# Design review of a minibinder against a Paenibacillus recombinase

A phenylalanine near the target's amino terminus was the landmark of this site, forming a hydrophobic patch with neighboring leucines on a helix. The target was a resolvase/invertase-type recombinase catalytic domain-containing protein from Paenibacillus, possibly a single domain of it.

Target sequence: MIMGIRIKASGDFIDLLALNMVGGQVTEGKHPRFAFRSDIQRNRYNEIRKRLKGGESLESIARSDTKA

Starting binder: SFSVRLIEEGGRYILLIEYEEEDGTMKVDEYEFKSFSSVRLFLKARAKGMRRDGYSKKETLSEMKANYPEFADEVEEIVNQ

The predicted pose of the binder on its target:
Amino acid sequence: MIMGIRIKASGDFIDLLALNMVGGQVTEGKHPRFAFRSDIQRNRYNEIRKRLKGGESLESIARSDTKA
Amino acid sequence: SFSVRLIEEGGRYILLIEYEEEDGTMKVDEYEFKSFSSVRLFLKARAKGMRRDGYSKKETLSEMKANYPEFADEVEEIVNQ
Repeated sequence: MIMGIRIKASGDFIDLLALNMVGGQVTEGKHPRFAFRSDIQRNRYNEIRKRLKGGESLESIARSDTKA
Repeated sequence: SFSVRLIEEGGRYILLIEYEEEDGTMKVDEYEFKSFSSVRLFLKARAKGMRRDGYSKKETLSEMKANYPEFADEVEEIVNQ
């Protein structure tokens, strides 16, 4: 059995952009949550959101992601 | 609810992000890419990220085509590299 990782959802544009970049989901219901398949995906979300909030462009982040 | 659309409009490339707040209010935000090259870079990063997260090539292709249907040909090319 694989359990998803869920955190408090956010309506902030940067958070939603980061969520989309890693392929995270938003749960349905009265109190939606951000949901991730794995710790890897959740950690990538946090990294990307921090970089975007720090002023780094989406293109810069995408470029670094493609070098690995 | 949460939805994302990647569209091309008059030579401009836009990521539309829609989010429904708990009170039913819809938020719509836009991110405009600088060029088609930037879009391809975004899609490539997305595909690599999914593979890194443990998605198979088939799963990656299926999900990305569903999320970016207007760019399905680009997704196919990128994922099958």

All structures were predicted, and every verdict on binding was computed from them rather than measured.

The 81-residue binder laid three strands across target F13, L16, L17 and their surroundings. Its first helix ran alongside target L58 to T66 and ended near target R37 and Q41. Each variant was made from the best design so far, called the baseline, and compared with it.

## The third strand and the middle of the first helix

K27→F, on the binder's third strand, gave a predicted loss. The lysine had hydrogen-bonded to the backbone of target G11, whereas phenylalanine, whose side chain cannot make that bond, found no lasting partner. Binder E22 also drew away from target P32, and binder D53 no longer rested against target Q41. The starting design remained the baseline.

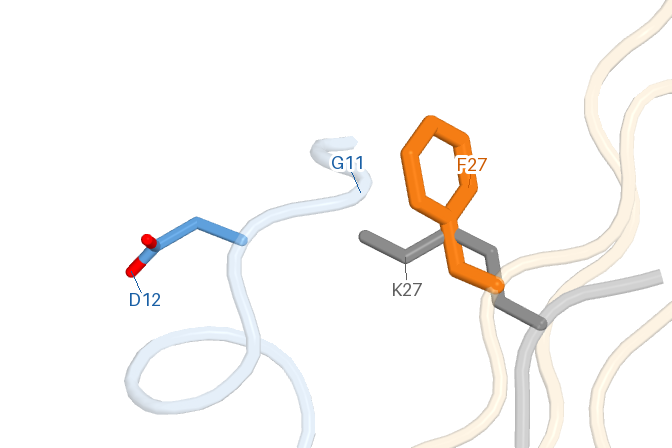
K27→F beside target G11 and D12, with the old side chain in gray, the new one in orange and target residues in blue. Each close-up shows one of several predicted models, with close polar atoms joined by dashes; the text follows the consensus of the predictions, so the two can differ.

A45→G, in the binder's first helix, left the modelled interface about as good as before. The alanine methyl had sat against target A62, while glycine only grazed target A62, D65 and T66. Farther along the helix, binder D53 gained a salt bridge to target R44, and the backbone of binder G49 hydrogen-bonded to the same arginine. These additions may have offset the lost packing. Alanine was kept.

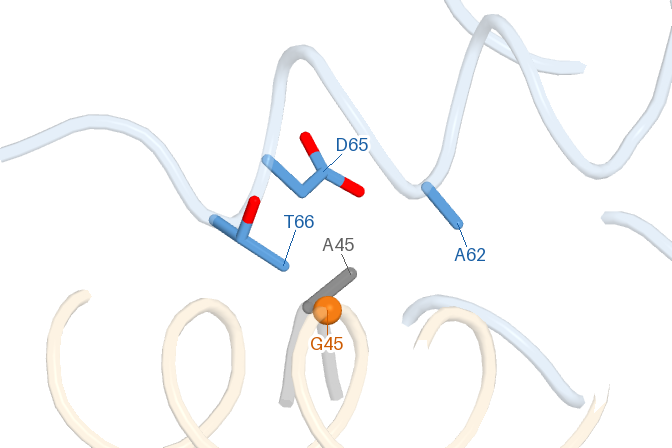
A45→G with target A62, D65 and T66.

D29→G, on the third strand, produced a large predicted gain. Aspartate had pressed against target F13, and glycine made only light contact with that ring. A plausible reading is that the mutation removed the cost of holding a charged carboxylate against a hydrophobic surface. Binder E22 also gained packing and a hydrogen bond with target H31, although binder K27 lost its bond to target G11. This variant became the baseline.

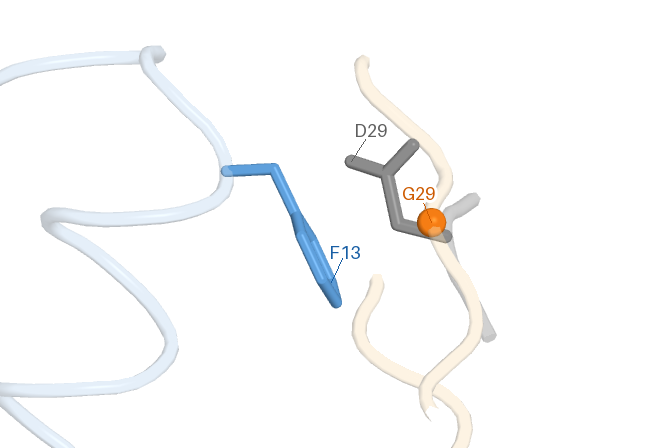
D29→G next to target F13.

A45→P was predicted to destabilize the complex severely. Proline leaned on target D65 in place of alanine's partner, A62. Binder L41 lost target T66, and binder R46 shifted from target M21 to G23. Proline lacks the backbone amide hydrogen that a helix needs, so it probably distorted this stretch. The mutation was dropped.

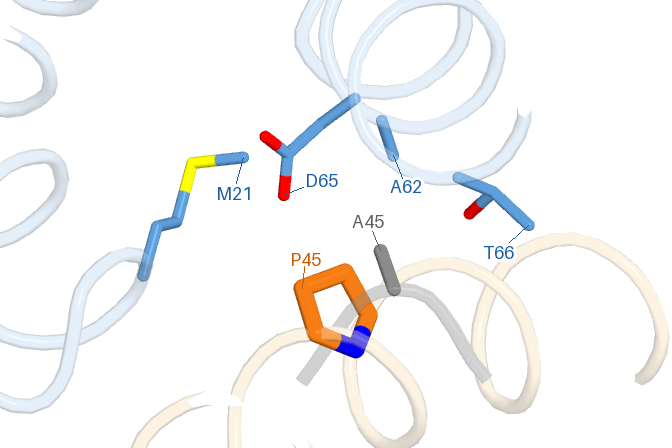
A45→P among target M21, A62, D65 and T66.

G29→I was computed to be unfavorable. Where glycine had scarcely reached target F13, isoleucine lay against both F13 and L16, but binder I17 lost its own contact with F13. The branched side chain seems to have displaced existing packing, which suggests that room mattered here as well as charge. G29 stayed.

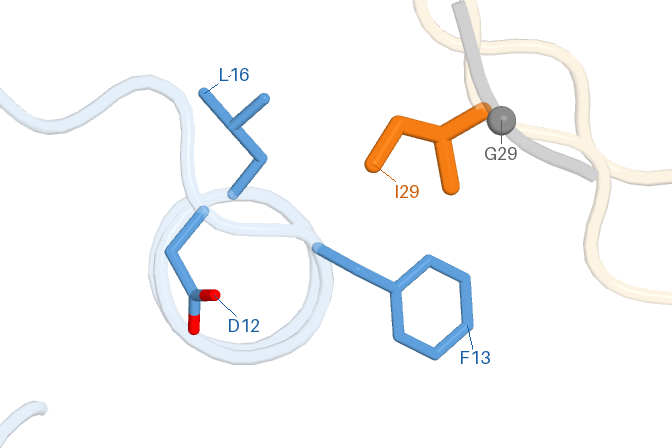
G29→I with target D12, F13 and L16.

## The end of the first helix and the hydrophobic center

With D53→H, at the end of the binder's first helix, the modelled interface deteriorated sharply. Aspartate had hydrogen-bonded to target Q41. Histidine instead settled against target I40 and Q41 without that bond, and nearby binder Y55 lost its hydrogen bond to target R37. The ring may have been too bulky for the helix end to seat well. The baseline was unchanged.

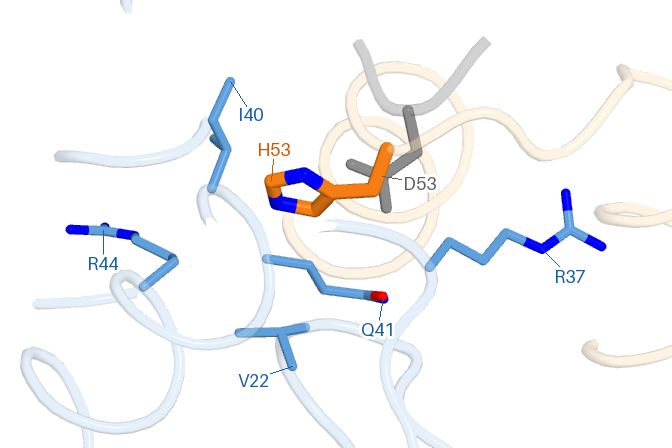
D53→H near target R37, I40, Q41 and R44.

Y68→L, in a binder loop, was expected to hurt. Tyrosine had brushed target N20, and leucine made no consistent contact. Elsewhere, binder Y19 lost target V26, binder R46 lost target M21, and binder Y55 lost its bond to target R37. With so little direct contact at stake, the tyrosine may have helped hold other parts of the binder in position. It was retained.

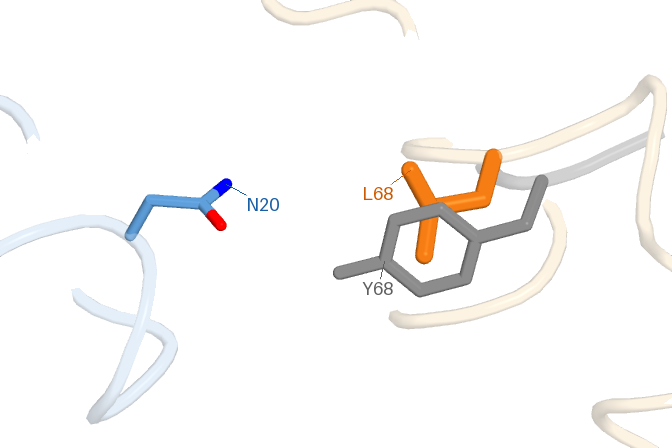
Y68→L beside target N20.

A45→G, now made on the baseline carrying G29, gave a large predicted loss. Again the methyl's fit against target A62 gave way to glancing contacts with A62, D65 and T66. This time no new bonds to target R44 appeared, and binder Y55 lost its hydrogen bond to target R37. The missing compensation could explain why a mutation tolerated in the starting design was costly here. A45 stayed.

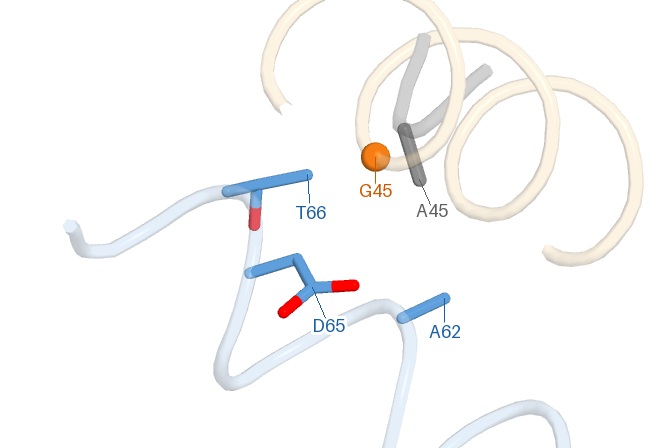
A45→G facing target A62, D65 and T66.

L15→F, on the binder's second strand, was predicted to destabilize the complex. Leucine had lain at the fringe of target L17 and N20, and phenylalanine added only a faint touch on target L58. Binder R46 meanwhile lost its hydrogen bond to the backbone of target N20. The larger ring apparently disturbed its surroundings without finding a snug fit, and it was not carried forward.

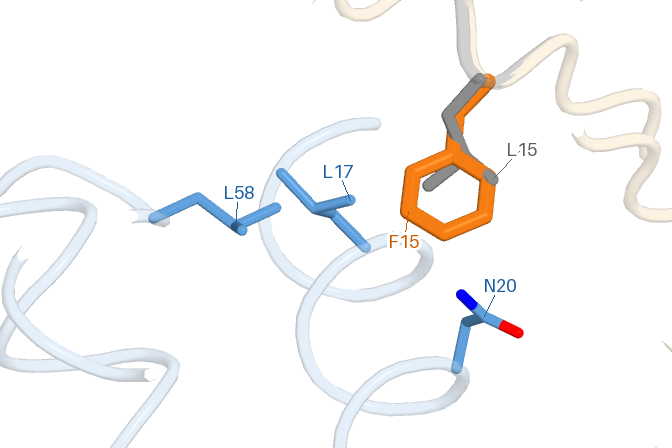
L15→F with target L17, N20 and L58.

R52→E, late in the first helix, was computed to be unfavorable. Arginine had sat close to the like charge of target R44, but it had also hydrogen-bonded to the backbone of target D65. Glutamate cannot donate such a bond, and it formed no steady contact, even with R44. Binder L41 and K48 also lost contacts with target T66. The backbone bond was probably worth more than relief from the repulsion, and R52 was kept.

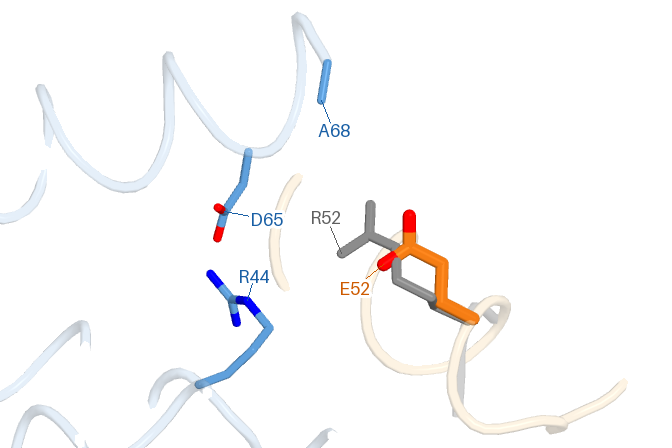
R52→E near target R44, D65 and A68.

Y55→Q, in the loop after that helix, made no appreciable difference to the prediction. Tyrosine had both lain against target R37 and hydrogen-bonded to it, while glutamine hardly reached it. Binder R52 also moved away from the positive charge of target R44. Either that relief balanced the loss or the tyrosine's contacts contributed little. The baseline kept Y55.

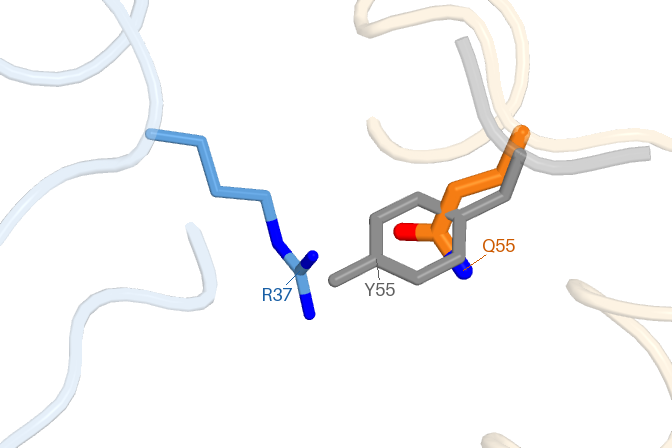
Y55→Q beside target R37.

Y31→S, on the third strand, was expected to hurt badly. The tyrosine ring had covered target L58, and the short, polar serine only skimmed target F13 and L58. Binder F33 moved onto L58 and binder D53 gained a salt bridge to target R44, but these did not make up the difference. A large side chain seemed necessary to cover this hydrophobic surface, and Y31 remained.

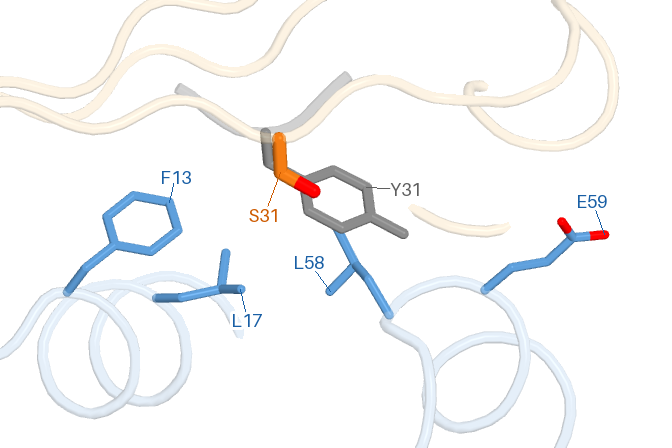
Y31→S among target F13, L17, L58 and E59.

R52→K brought a predicted loss. Lysine preserved the positive charge but not the hydrogen bond to the backbone of target D65, making only marginal contact with target D65 and A68. Binder Y55 also lost its bond to target R37. Together with the glutamate variant, this suggested that arginine's reach and hydrogen-bonding geometry mattered more than charge alone. The baseline stood.

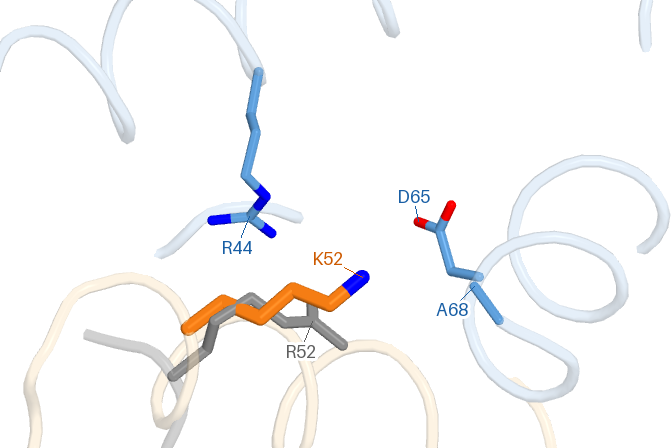
R52→K with target R44, D65 and A68.

D53→N was computed to be strongly unfavorable. In place of aspartate's hydrogen bond to target Q41, asparagine bonded to the backbone of target G23 and R37 and nestled against R37 and Q41. Back along the helix, however, binder L41 and K48 both lost hold of target T66. The new bonds may have drawn the helix out of its better position. The mutation was discarded.

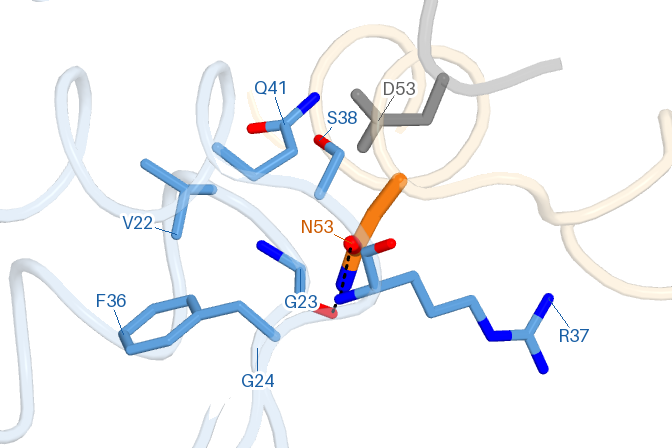
D53→N near target G23, R37, S38 and Q41.

## The rim of the interface

K27→Y made the modelled interface deteriorate. In this baseline the lysine only grazed target G11, and tyrosine made fuller contact with it. Binder E22, however, lost both its packing and its hydrogen bond with target H31. Both aromatic replacements at position 27 thus cost E22 its contact with a target loop, hinting that a ring here shifted the adjoining binder loop. K27 was retained.

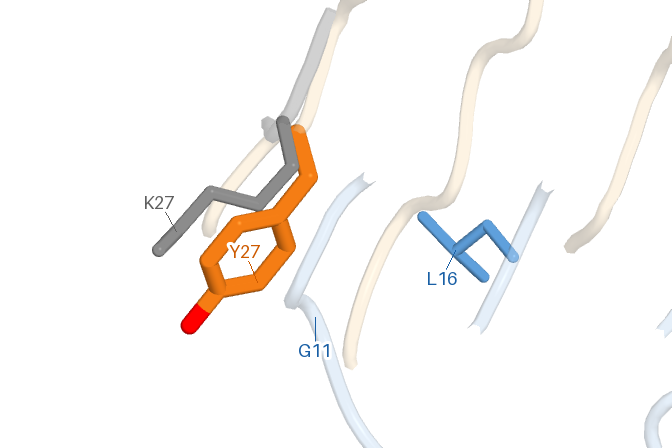
K27→Y beside target G11 and L16.

E30→K, on the third strand, was computed to be neutral. Glutamate and lysine each made only slight contact with target F13, and no other contacts changed. Side chains alternate faces along a strand, so this one, between binder G29 and Y31, probably pointed away from the target. The baseline kept E30.

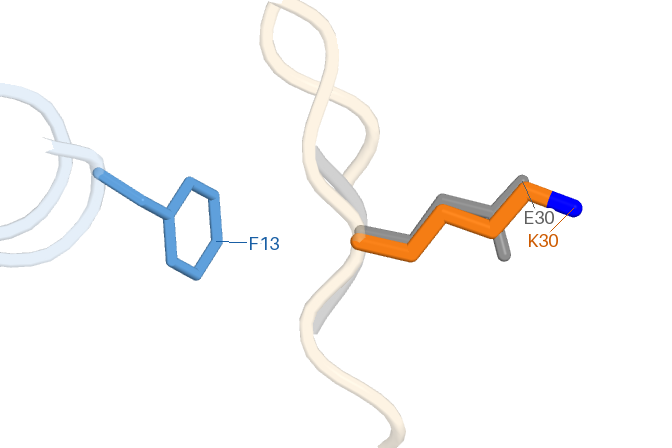
E30→K next to target F13.

D53→A was predicted to stabilize the complex. Alanine gave up the hydrogen bond to target Q41 but rested against that residue, and its backbone hydrogen-bonded to target S38. Packing also spread elsewhere, with binder K27 meeting target G11, binder Y31 meeting target L17 and binder F42 meeting target M21. Unlike histidine or asparagine, a small, helix-favoring side chain may have let the helix end settle without straining the rest. This variant became the baseline.

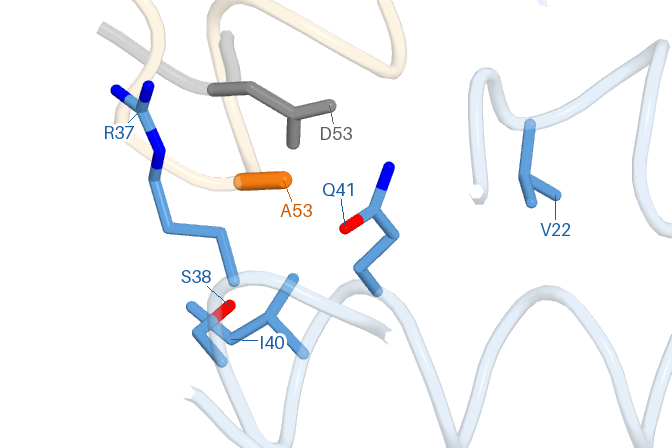
D53→A among target R37, S38, I40 and Q41.

K48→R, in the first helix, gave neither a predicted gain nor a loss. Lysine had hydrogen-bonded to the backbone of target D65, whereas arginine lay along target T66. The two long, positive side chains appeared to serve about equally well at this edge, and lysine stayed.

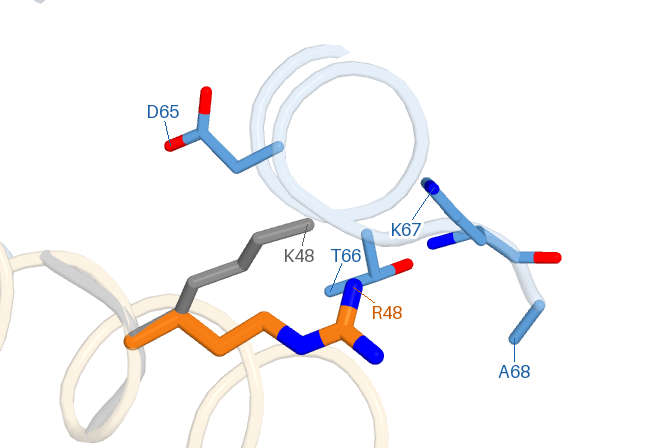
K48→R with target D65, T66, K67 and A68.

Y68→M was expected to hurt. In this baseline the tyrosine hydrogen-bonded to target N20, and methionine, lacking its hydroxyl, kept no regular contact with the target. Binder Y31 also lost target L17, and binder R46 lost target M21 and G23. As with leucine, a nonpolar replacement seemed to loosen packing beyond its own position. The mutation was not adopted.

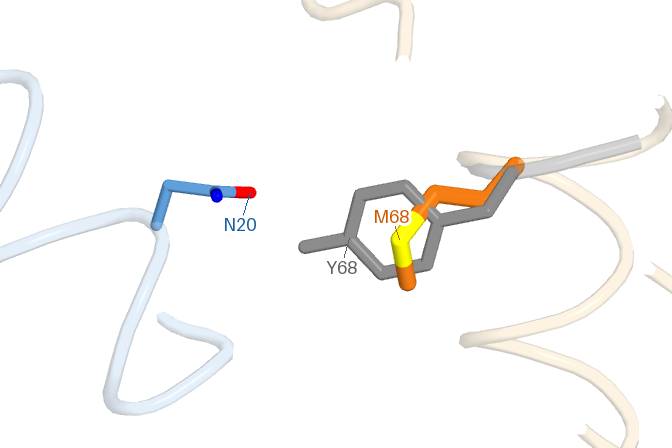
Y68→M beside target N20.

## The interface as a whole

The best design was D29→G + D53→A. It showed a large predicted gain over the starting binder, and its interface was modelled with confidence.

Final binder: SFSVRLIEEGGRYILLIEYEEEDGTMKVGEYEFKSFSSVRLFLKARAKGMRRAGYSKKETLSEMKANYPEFADEVEEIVNQ

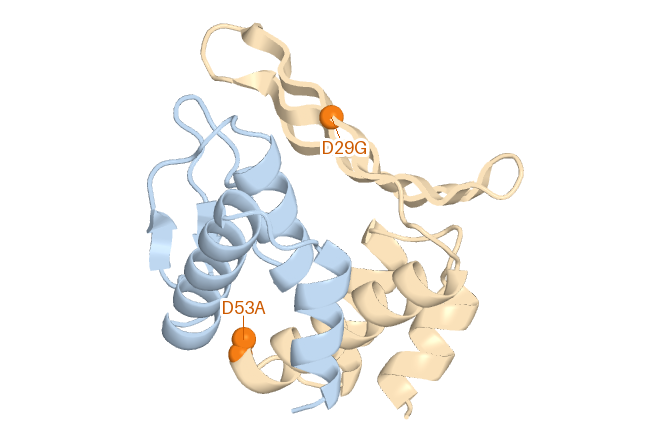
The final complex, with the target in pale blue, the binder in pale orange and the mutated positions, D29→G + D53→A, as orange spheres.

The predictions favored a sheet that covered the target's hydrophobic patch while leaving room for target F13. Binder I17 and Y31 lay against target F13 and L17, binder F2 and Y19 against target L16 and V26, and binder Y31 and F42 against target L58. Of these binder residues only Y31 was mutated, and its ring was strongly preferred to serine. At binder position 29, glycine outperformed both aspartate and isoleucine.

Along the binder's first helix, the predictions favored alanine at 45, facing target A62, and at 53, facing target Q41. They preferred arginine at 52 to lysine or glutamate, although that was tested before D53→A and R52 was not among the final design's steady contacts. Target N20 had hydrogen-bonding partners in binder R46, which was never mutated, and binder Y68, where tyrosine was preferred to leucine and methionine. Binder positions 30, 48 and 55 each tolerated the one replacement tried.

The changes to avoid in the binder, by these predictions, were proline or glycine at 45, histidine or asparagine at 53, and aromatic rings at 15 or 27. New local contacts often came at the expense of others, and the modelled interface was best with small residues at 29, 45 and 53 and the established large side chains left in place around them.